Engineer: A phenylalanine on a strand is the only aromatic residue in this site on bacterial 6-oxocamphor hydrolase.

The target is: MTLCTDDVVFQDGHFSLGFVPGDGQLVTLQELIGAKRAAHMVYTGENIDAKTALAWGMINEVVAKDKLMARALELAEKIMKQTRATRCMTHHLLTRDWKRRLINDFQFHITQEGFASLIDRPQHDLNKLREKWEEE

The starting nanobody, numbered sequentially rather than by an antibody scheme, is: QLQLVESGGGLVQAGGSMRLSCAASGTEPIFSMGWHRQAPGKQRELVARIGPGEIKYDDSVKGRFTISRDNTKNTVYLQMNSLKVEDTAVYYCAADVPLDPGGFMFRRYWGQGTQVTVSS

In silico complex, binder last:
């Protein structure tokens, strides 16, 4: 479960910087917001505010900064009304499917990132990136 | 904490030009900076944003406004040319500071705003 304040924004900058986002983040992002919204964020680098993240299902609640900890503790206390076994085994079930997908696909994601970096090494040269930043 | 101070706003006639500045003070690393504006009765909207490897403009200002950044001074500028009455708004500086090592979550800091008024 994820709570955030309204001054938090989300962005995936890998593609915009010329990198493959191969750390497995695409598995979790697609699961949370769906393939189309994930593709939009990745390809455009679009900055998503807290209200949009809530509407897309990326987070559970937007909470005022001065109430964030109180709300987090309230939710934790509600969960802790159940036994440790019930809490732990429920967590196992809630996380099993995406953990299995991540384990199965993570090596492929890493190989795609690594392979692209090896092929495009001249494009990822630090001096070329520095020149681009200095033109701005 | 990060503090943002805007300057350069004021009154200008339609077709004129104006340059806004925003200086950031503080110790936090800044990933990106930008300008937003809020016209009376409207929601605050993005005008321009500058970050690593990317500059983004709202369609309504493309070709008229230019964002630039001086990283040595943590200062962002907005050069506004060919101003229209519709550009009248309070202009806010924004800066995004990473919250996580992977650079996916950012805290957005806001300046106090500077009024830009374009008269016909």

How do they meet?

Analyst: Every structure and outcome here is computed, and nothing is measured. The binder's CDR3 runs along that strand, with Phe104, Phe106 and Arg108 making backbone hydrogen bonds to target Gln11, Val9 and Asp7, respectively.

Engineer: What do F31L in CDR1 and F106S and R108K in CDR3 do?

Analyst: They are predicted to destabilize the complex severely. Originally, binder Phe31 grazes target Gln11, binder Phe106 covers target Val9 and Gln11, and binder Arg108 hydrogen-bonds to target Asn47. The edited design has no reliable placement, so the blame cannot be divided.

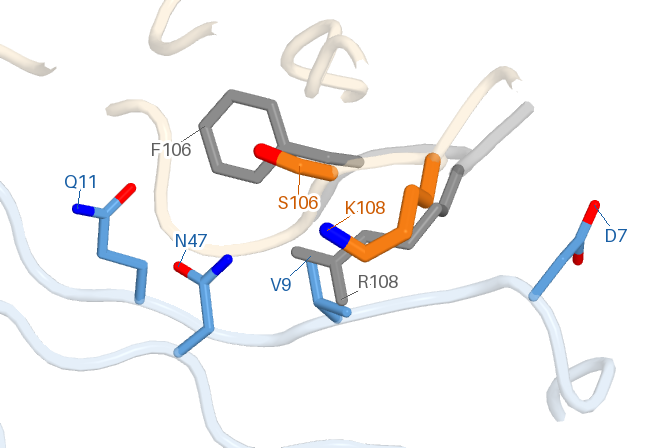
F106S and R108K, with old side chains gray, new ones orange, and target Asp7, Val9, Gln11 and Asn47 blue. Dashes in these pictures mark polar contacts in a single prediction; the description keeps to bonds found in a majority of the models.

Engineer: And S32E in CDR1 with G103Y in CDR3?

Analyst: The pair is expected to help, and becomes the reference that further edits build on. Binder Ser32 has no consistent partner, whereas the longer glutamate hydrogen-bonds to target Gln11. Binder Tyr103 brushes target Gln11, as the glycine does, and also Trp133. Either edit could contribute.

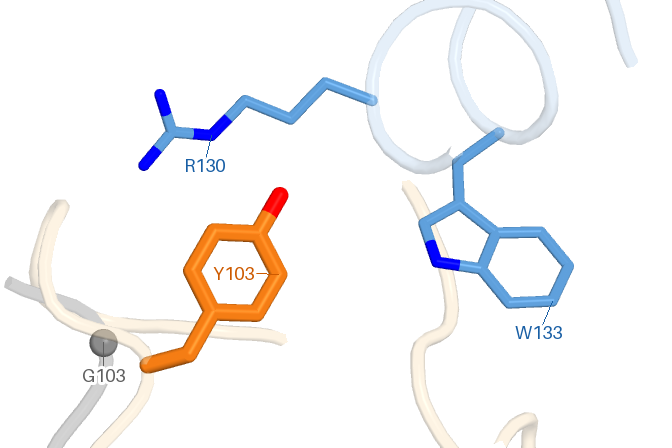
G103Y with target Arg130 and Trp133.

Engineer: What about L99F, Y103H and R107G, all in CDR3?

Analyst: They are expected to hurt badly. In the reference, binder Leu99 rests on target Val8, binder Tyr103 makes only light contact, and binder Arg107 forms a salt bridge with target Asp7. Glycine cannot keep that bridge, but without a dependable pose the cause stays uncertain.

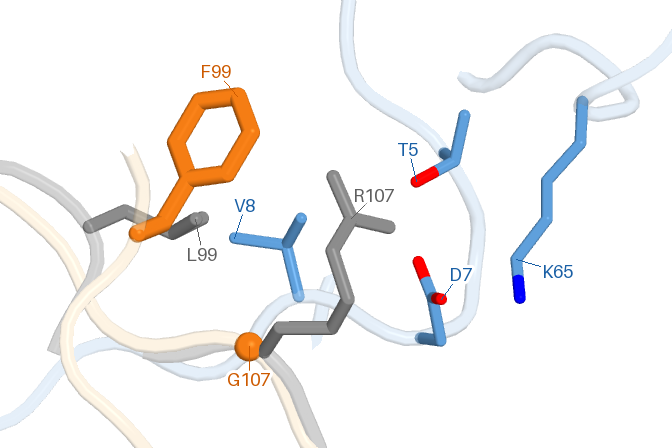
L99F and R107G overlaid on the earlier pose, with target Asp7, Val8 and Lys65.

Engineer: How do F104M and R108W fare?

Analyst: Strong destabilization is predicted, with no credible binding position. Binder Phe104 nestles among target Phe10, Gln11, Asp12, Met41 and Met58. Methionine may fill that space poorly, while tryptophan may not reproduce binder Arg108's bond to target Asn47.

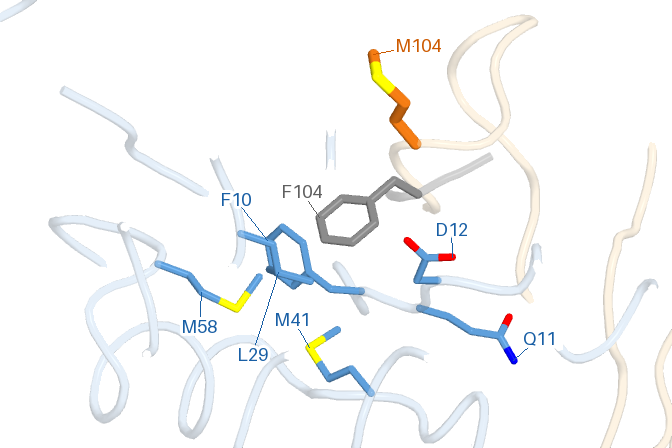
F104M overlaid on the earlier pose, with target Phe10, Met41 and Met58.

Engineer: What happens with E32S plus K56I in CDR2?

Analyst: This design is expected to hurt greatly. Binder Ser32 gives up the bond to target Gln11, and binder Ile56 only skims target Thr44, where the lysine has no steady contact. The lost bond is a plausible cause, though not isolated here.

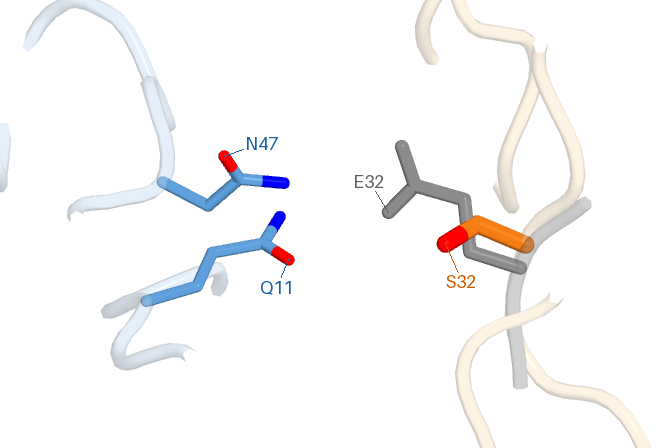
E32S with target Gln11 and Asn47.

Engineer: And I30V alone, in CDR1?

Analyst: Predicted stability is essentially unchanged, and the reference stays. Shortening binder Ile30 removes a glancing contact with target Trp133, which apparently matters little.

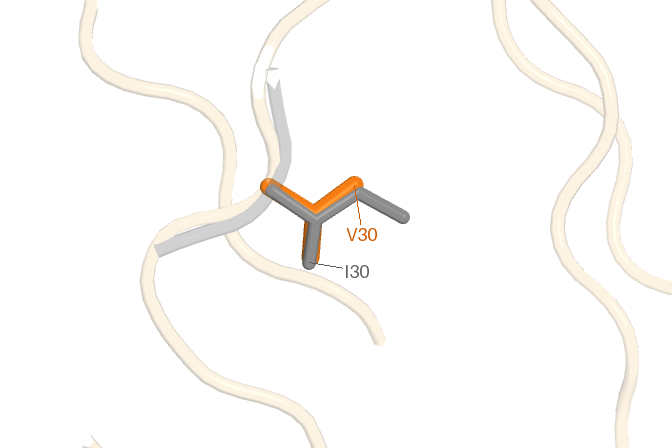
I30V, with no target residue near enough to draw.

Engineer: What does F106Y do?

Analyst: It is expected neither to help nor to hurt, and is not kept. Either ring lies against target Val9 and Gln11, with the backbone bond intact. Elsewhere, binder Tyr103 gains a backbone bond to target Gly13, while binder Phe104 loses its packing against target Asp12.

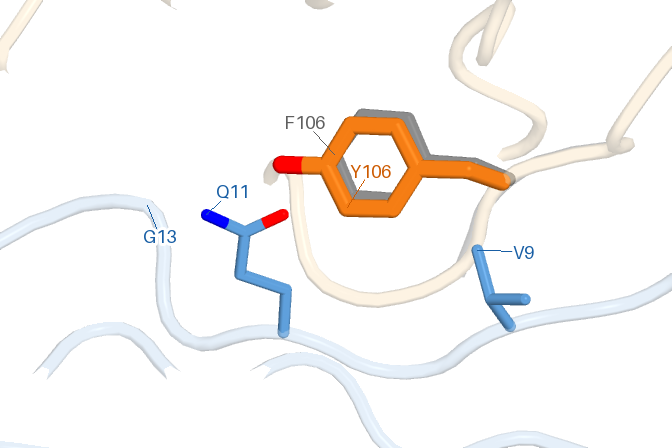
F106Y with target Val9, Gln11 and Gly13.

Engineer: How about D96I in CDR3?

Analyst: It is predicted to stabilize the complex and gives the new reference. Binder Asp96 hardly reaches target Val9 and Asn47, whereas isoleucine packs against Val9. A hydrocarbon probably suits that valine better than a charge does. Target Asn47 also switches its hydrogen bond from binder Arg108 to Glu32.

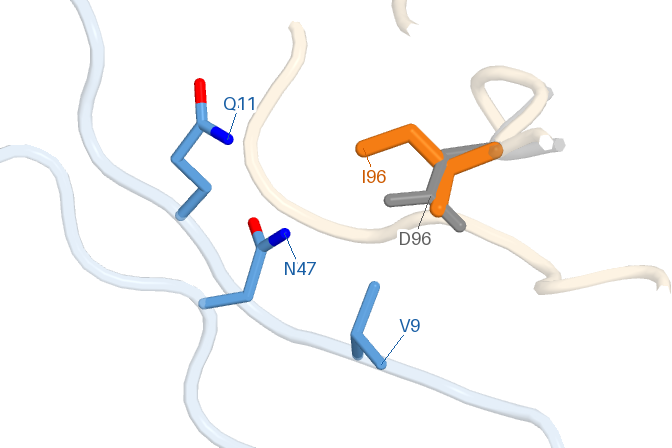
D96I with target Val9, Gln11 and Asn47.

Engineer: And L99E with F104Y?

Analyst: They are expected to hurt severely, leaving no trustworthy pose. Glutamate puts a charge where the binder's leucine meets target Val8, and tyrosine adds a hydroxyl to the ring beside target Met41 and Met58. Either polar group could be costly to bury.

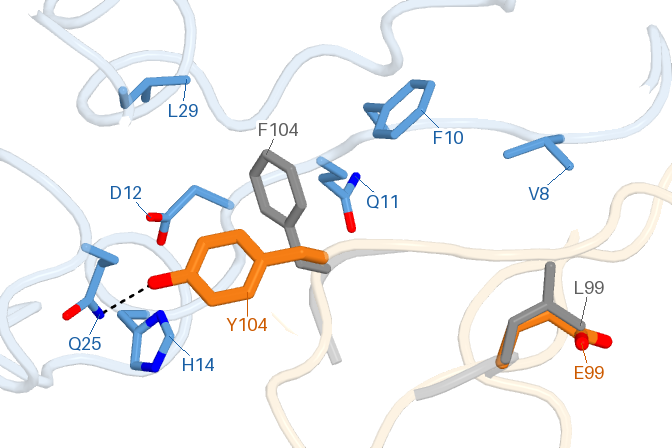
F104Y and L99E with target Val8, Phe10, Gln11 and Asp12.

Engineer: What of E54L and K56T in CDR2, with M105V in CDR3?

Analyst: Together they are predicted to stabilize the complex, and all three enter the reference. Binder Leu54 packs against target Ser16 and Gly45, where glutamate only grazes Ser16. Binder Thr56 drops a bond that the lysine by now makes to target Thr44's backbone. Binder Val105, like methionine, contacts target Phe10. Better packing may outweigh the lost bond, but no edit earns individual credit.

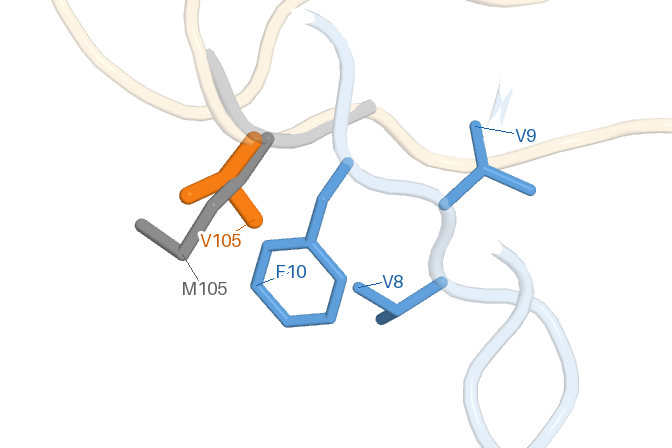
M105V with target Val8, Val9 and Phe10.

Engineer: What follows from Y103F with F106Y?

Analyst: A large destabilization is predicted. Binder residue 103 shifts its light contact from target Gln11 to Phe10, and binder Tyr106 stops packing against target Val9. Binder Phe104 trades target Phe10 and Met41 for Gln25. Suspicion falls on Y103F or the combination, since F106Y alone is neutral on an earlier reference.

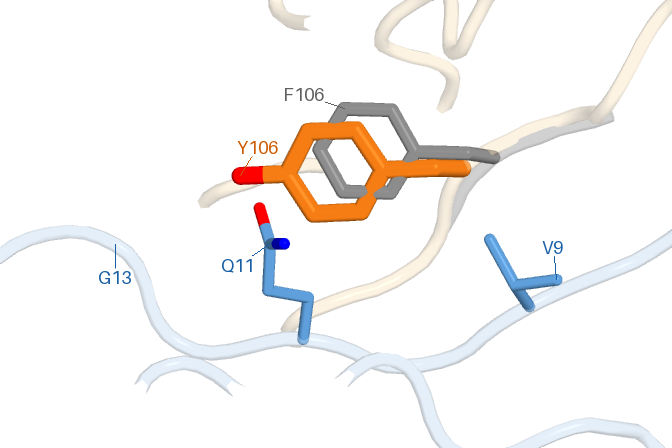
F106Y with target Val9, Gln11 and Gly13.

Engineer: And E32S by itself?

Analyst: It is expected to hurt greatly. Binder Glu32 hydrogen-bonds to target Gln11 and Asn47, and serine holds neither, presumably being too short to reach their amides. This isolates the glutamate's importance.

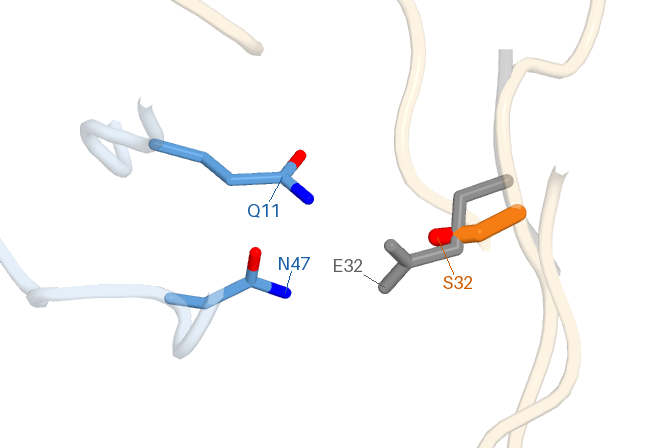
E32S with target Gln11 and Asn47.

Engineer: How does G53K in CDR2 do with I96V?

Analyst: The pair is predicted to destabilize the complex sharply. Binder Lys53 presses on target Leu17, which glycine only brushes, while binder Val96 loosens the packing on target Val9. Binder Phe31 gains contacts, but binder Glu32, Leu54 and Phe104 lose their holds on target Asn47, Ser16 and Asp12, respectively, suggesting a shifted fit.

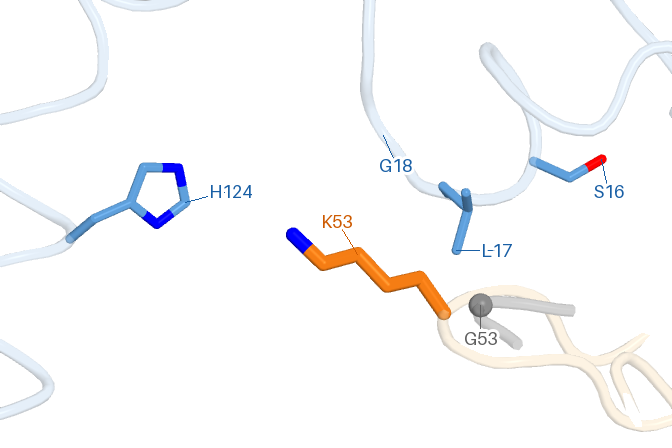
G53K with target Ser16, Leu17 and Gly18.

Engineer: What about V105L?

Analyst: That edit is expected to hurt badly. Both side chains contact target Phe10, so the local contact does not explain it. Binder Glu32 loses target Asn47 and binder Leu54 loses target Ser16, while binder Arg69 and Tyr103 reach target Trp133 and Arg130. Leucine's shape may tilt the binder in a way that compact valine and flexible methionine avoid.

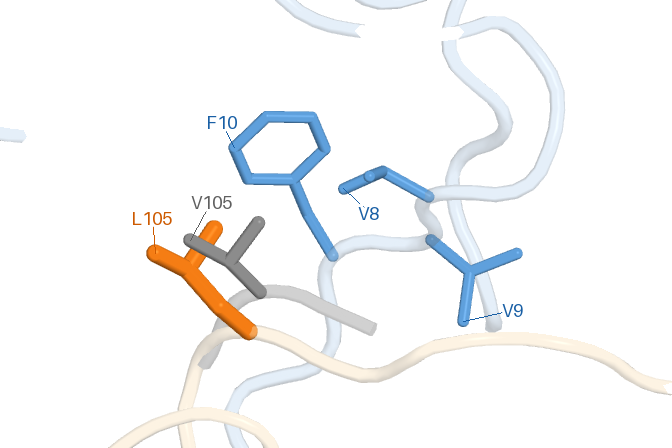
V105L with target Val8, Val9 and Phe10.

Engineer: And L99I, F104I and R108K?

Analyst: They are predicted to destabilize the complex greatly. Binder Ile99 and Lys108 keep their predecessors' contacts. Binder Ile104 retains the backbone bond to target Gln11 but none of the ring's packing, making it the likeliest cause.

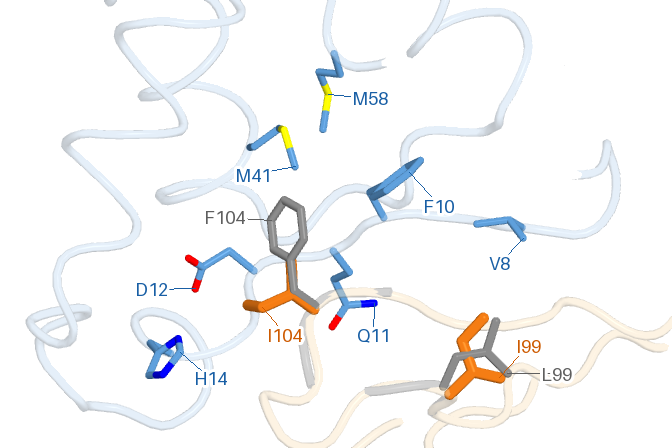
F104I and L99I with target Val8, Phe10, Met41 and Met58.

Engineer: What do G53S, L54F and V105F give?

Analyst: This design is expected to hurt heavily. Binder Ser53 gains a bond to target Ser16's backbone, binder Phe54 keeps Ser16 but loses target Gly45, and binder Phe105 still meets target Phe10. Despite new contacts elsewhere, binder Glu32 loses target Asn47, and CDR3 loses some packing on target Val9 and Asp12. The added bulk may displace the loops.

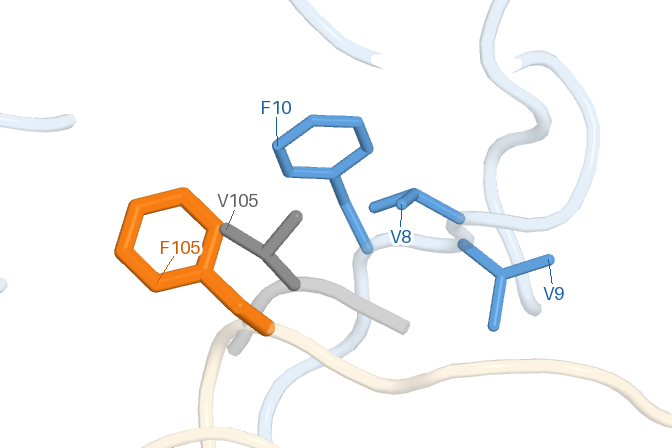
V105F with target Val8, Val9 and Phe10.

Engineer: How about F31G and E32Y, with R49T in CDR2?

Analyst: Severe destabilization is predicted, and no reliable pose emerges. The edits remove binder Phe31's faint touch on target Gln11, binder Glu32's carboxylate, and binder Arg49, which bonds to target Gly45's backbone. Their effects cannot be separated.

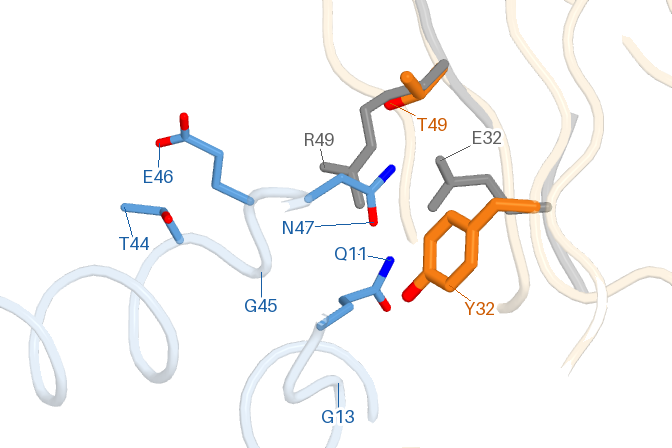
R49T and E32Y overlaid on the earlier pose, with target Gln11, Gly45 and Asn47.

Engineer: Which design is best overall?

Analyst: The one carrying S32E, E54L, K56T, D96I, G103Y and M105V, whose confidently modelled complex is predicted to be far more stable than the starting one.

Its sequence is: QLQLVESGGGLVQAGGSMRLSCAASGTEPIFEMGWHRQAPGKQRELVARIGPGLITYDDSVKGRFTISRDNTKNTVYLQMNSLKVEDTAVYYCAAIVPLDPGYFVFRRYWGQGTQVTVSS

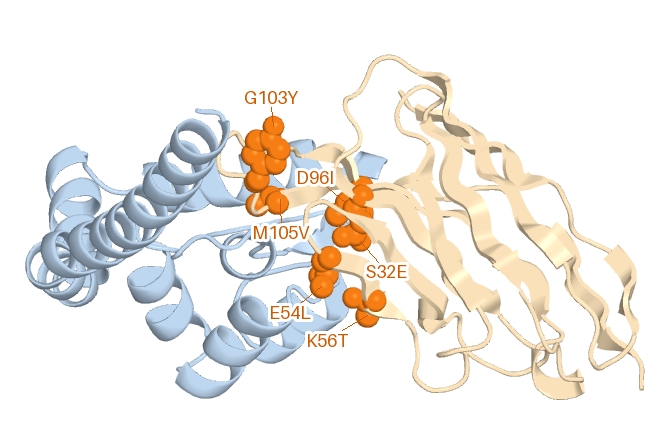
The final complex, with the target pale blue, the binder pale orange and the changed side chains as orange spheres.

Engineer: So what does this target want from a binder?

Analyst: The predictions favor a CDR3 that pairs its backbone with target Asp7, Val9 and Gln11 and sets binder Phe104 against target Phe10, Met41 and Met58. Around that core, they favor compact binder Val105 on target Phe10, hydrophobic binder Ile96 and an aromatic residue 106 on target Val9, and positive binder Arg107 beside target Asp7.

Outside CDR3, they favor binder Glu32 bridging target Gln11 and Asn47. Binder Arg49 bonds to target Gly45, while binder Pro52 and Leu54 supply nonpolar packing around target Leu17, Ser16 and Gly45.

Single edits argue against serine at binder position 32, aspartate at 96 and leucine at 105. Combined edits suggest, less firmly, avoiding bulk at binder position 53 and replacements of Tyr103, Phe104, Arg107 or Arg108. In these predictions, new peripheral contacts do not make up for a disturbed core.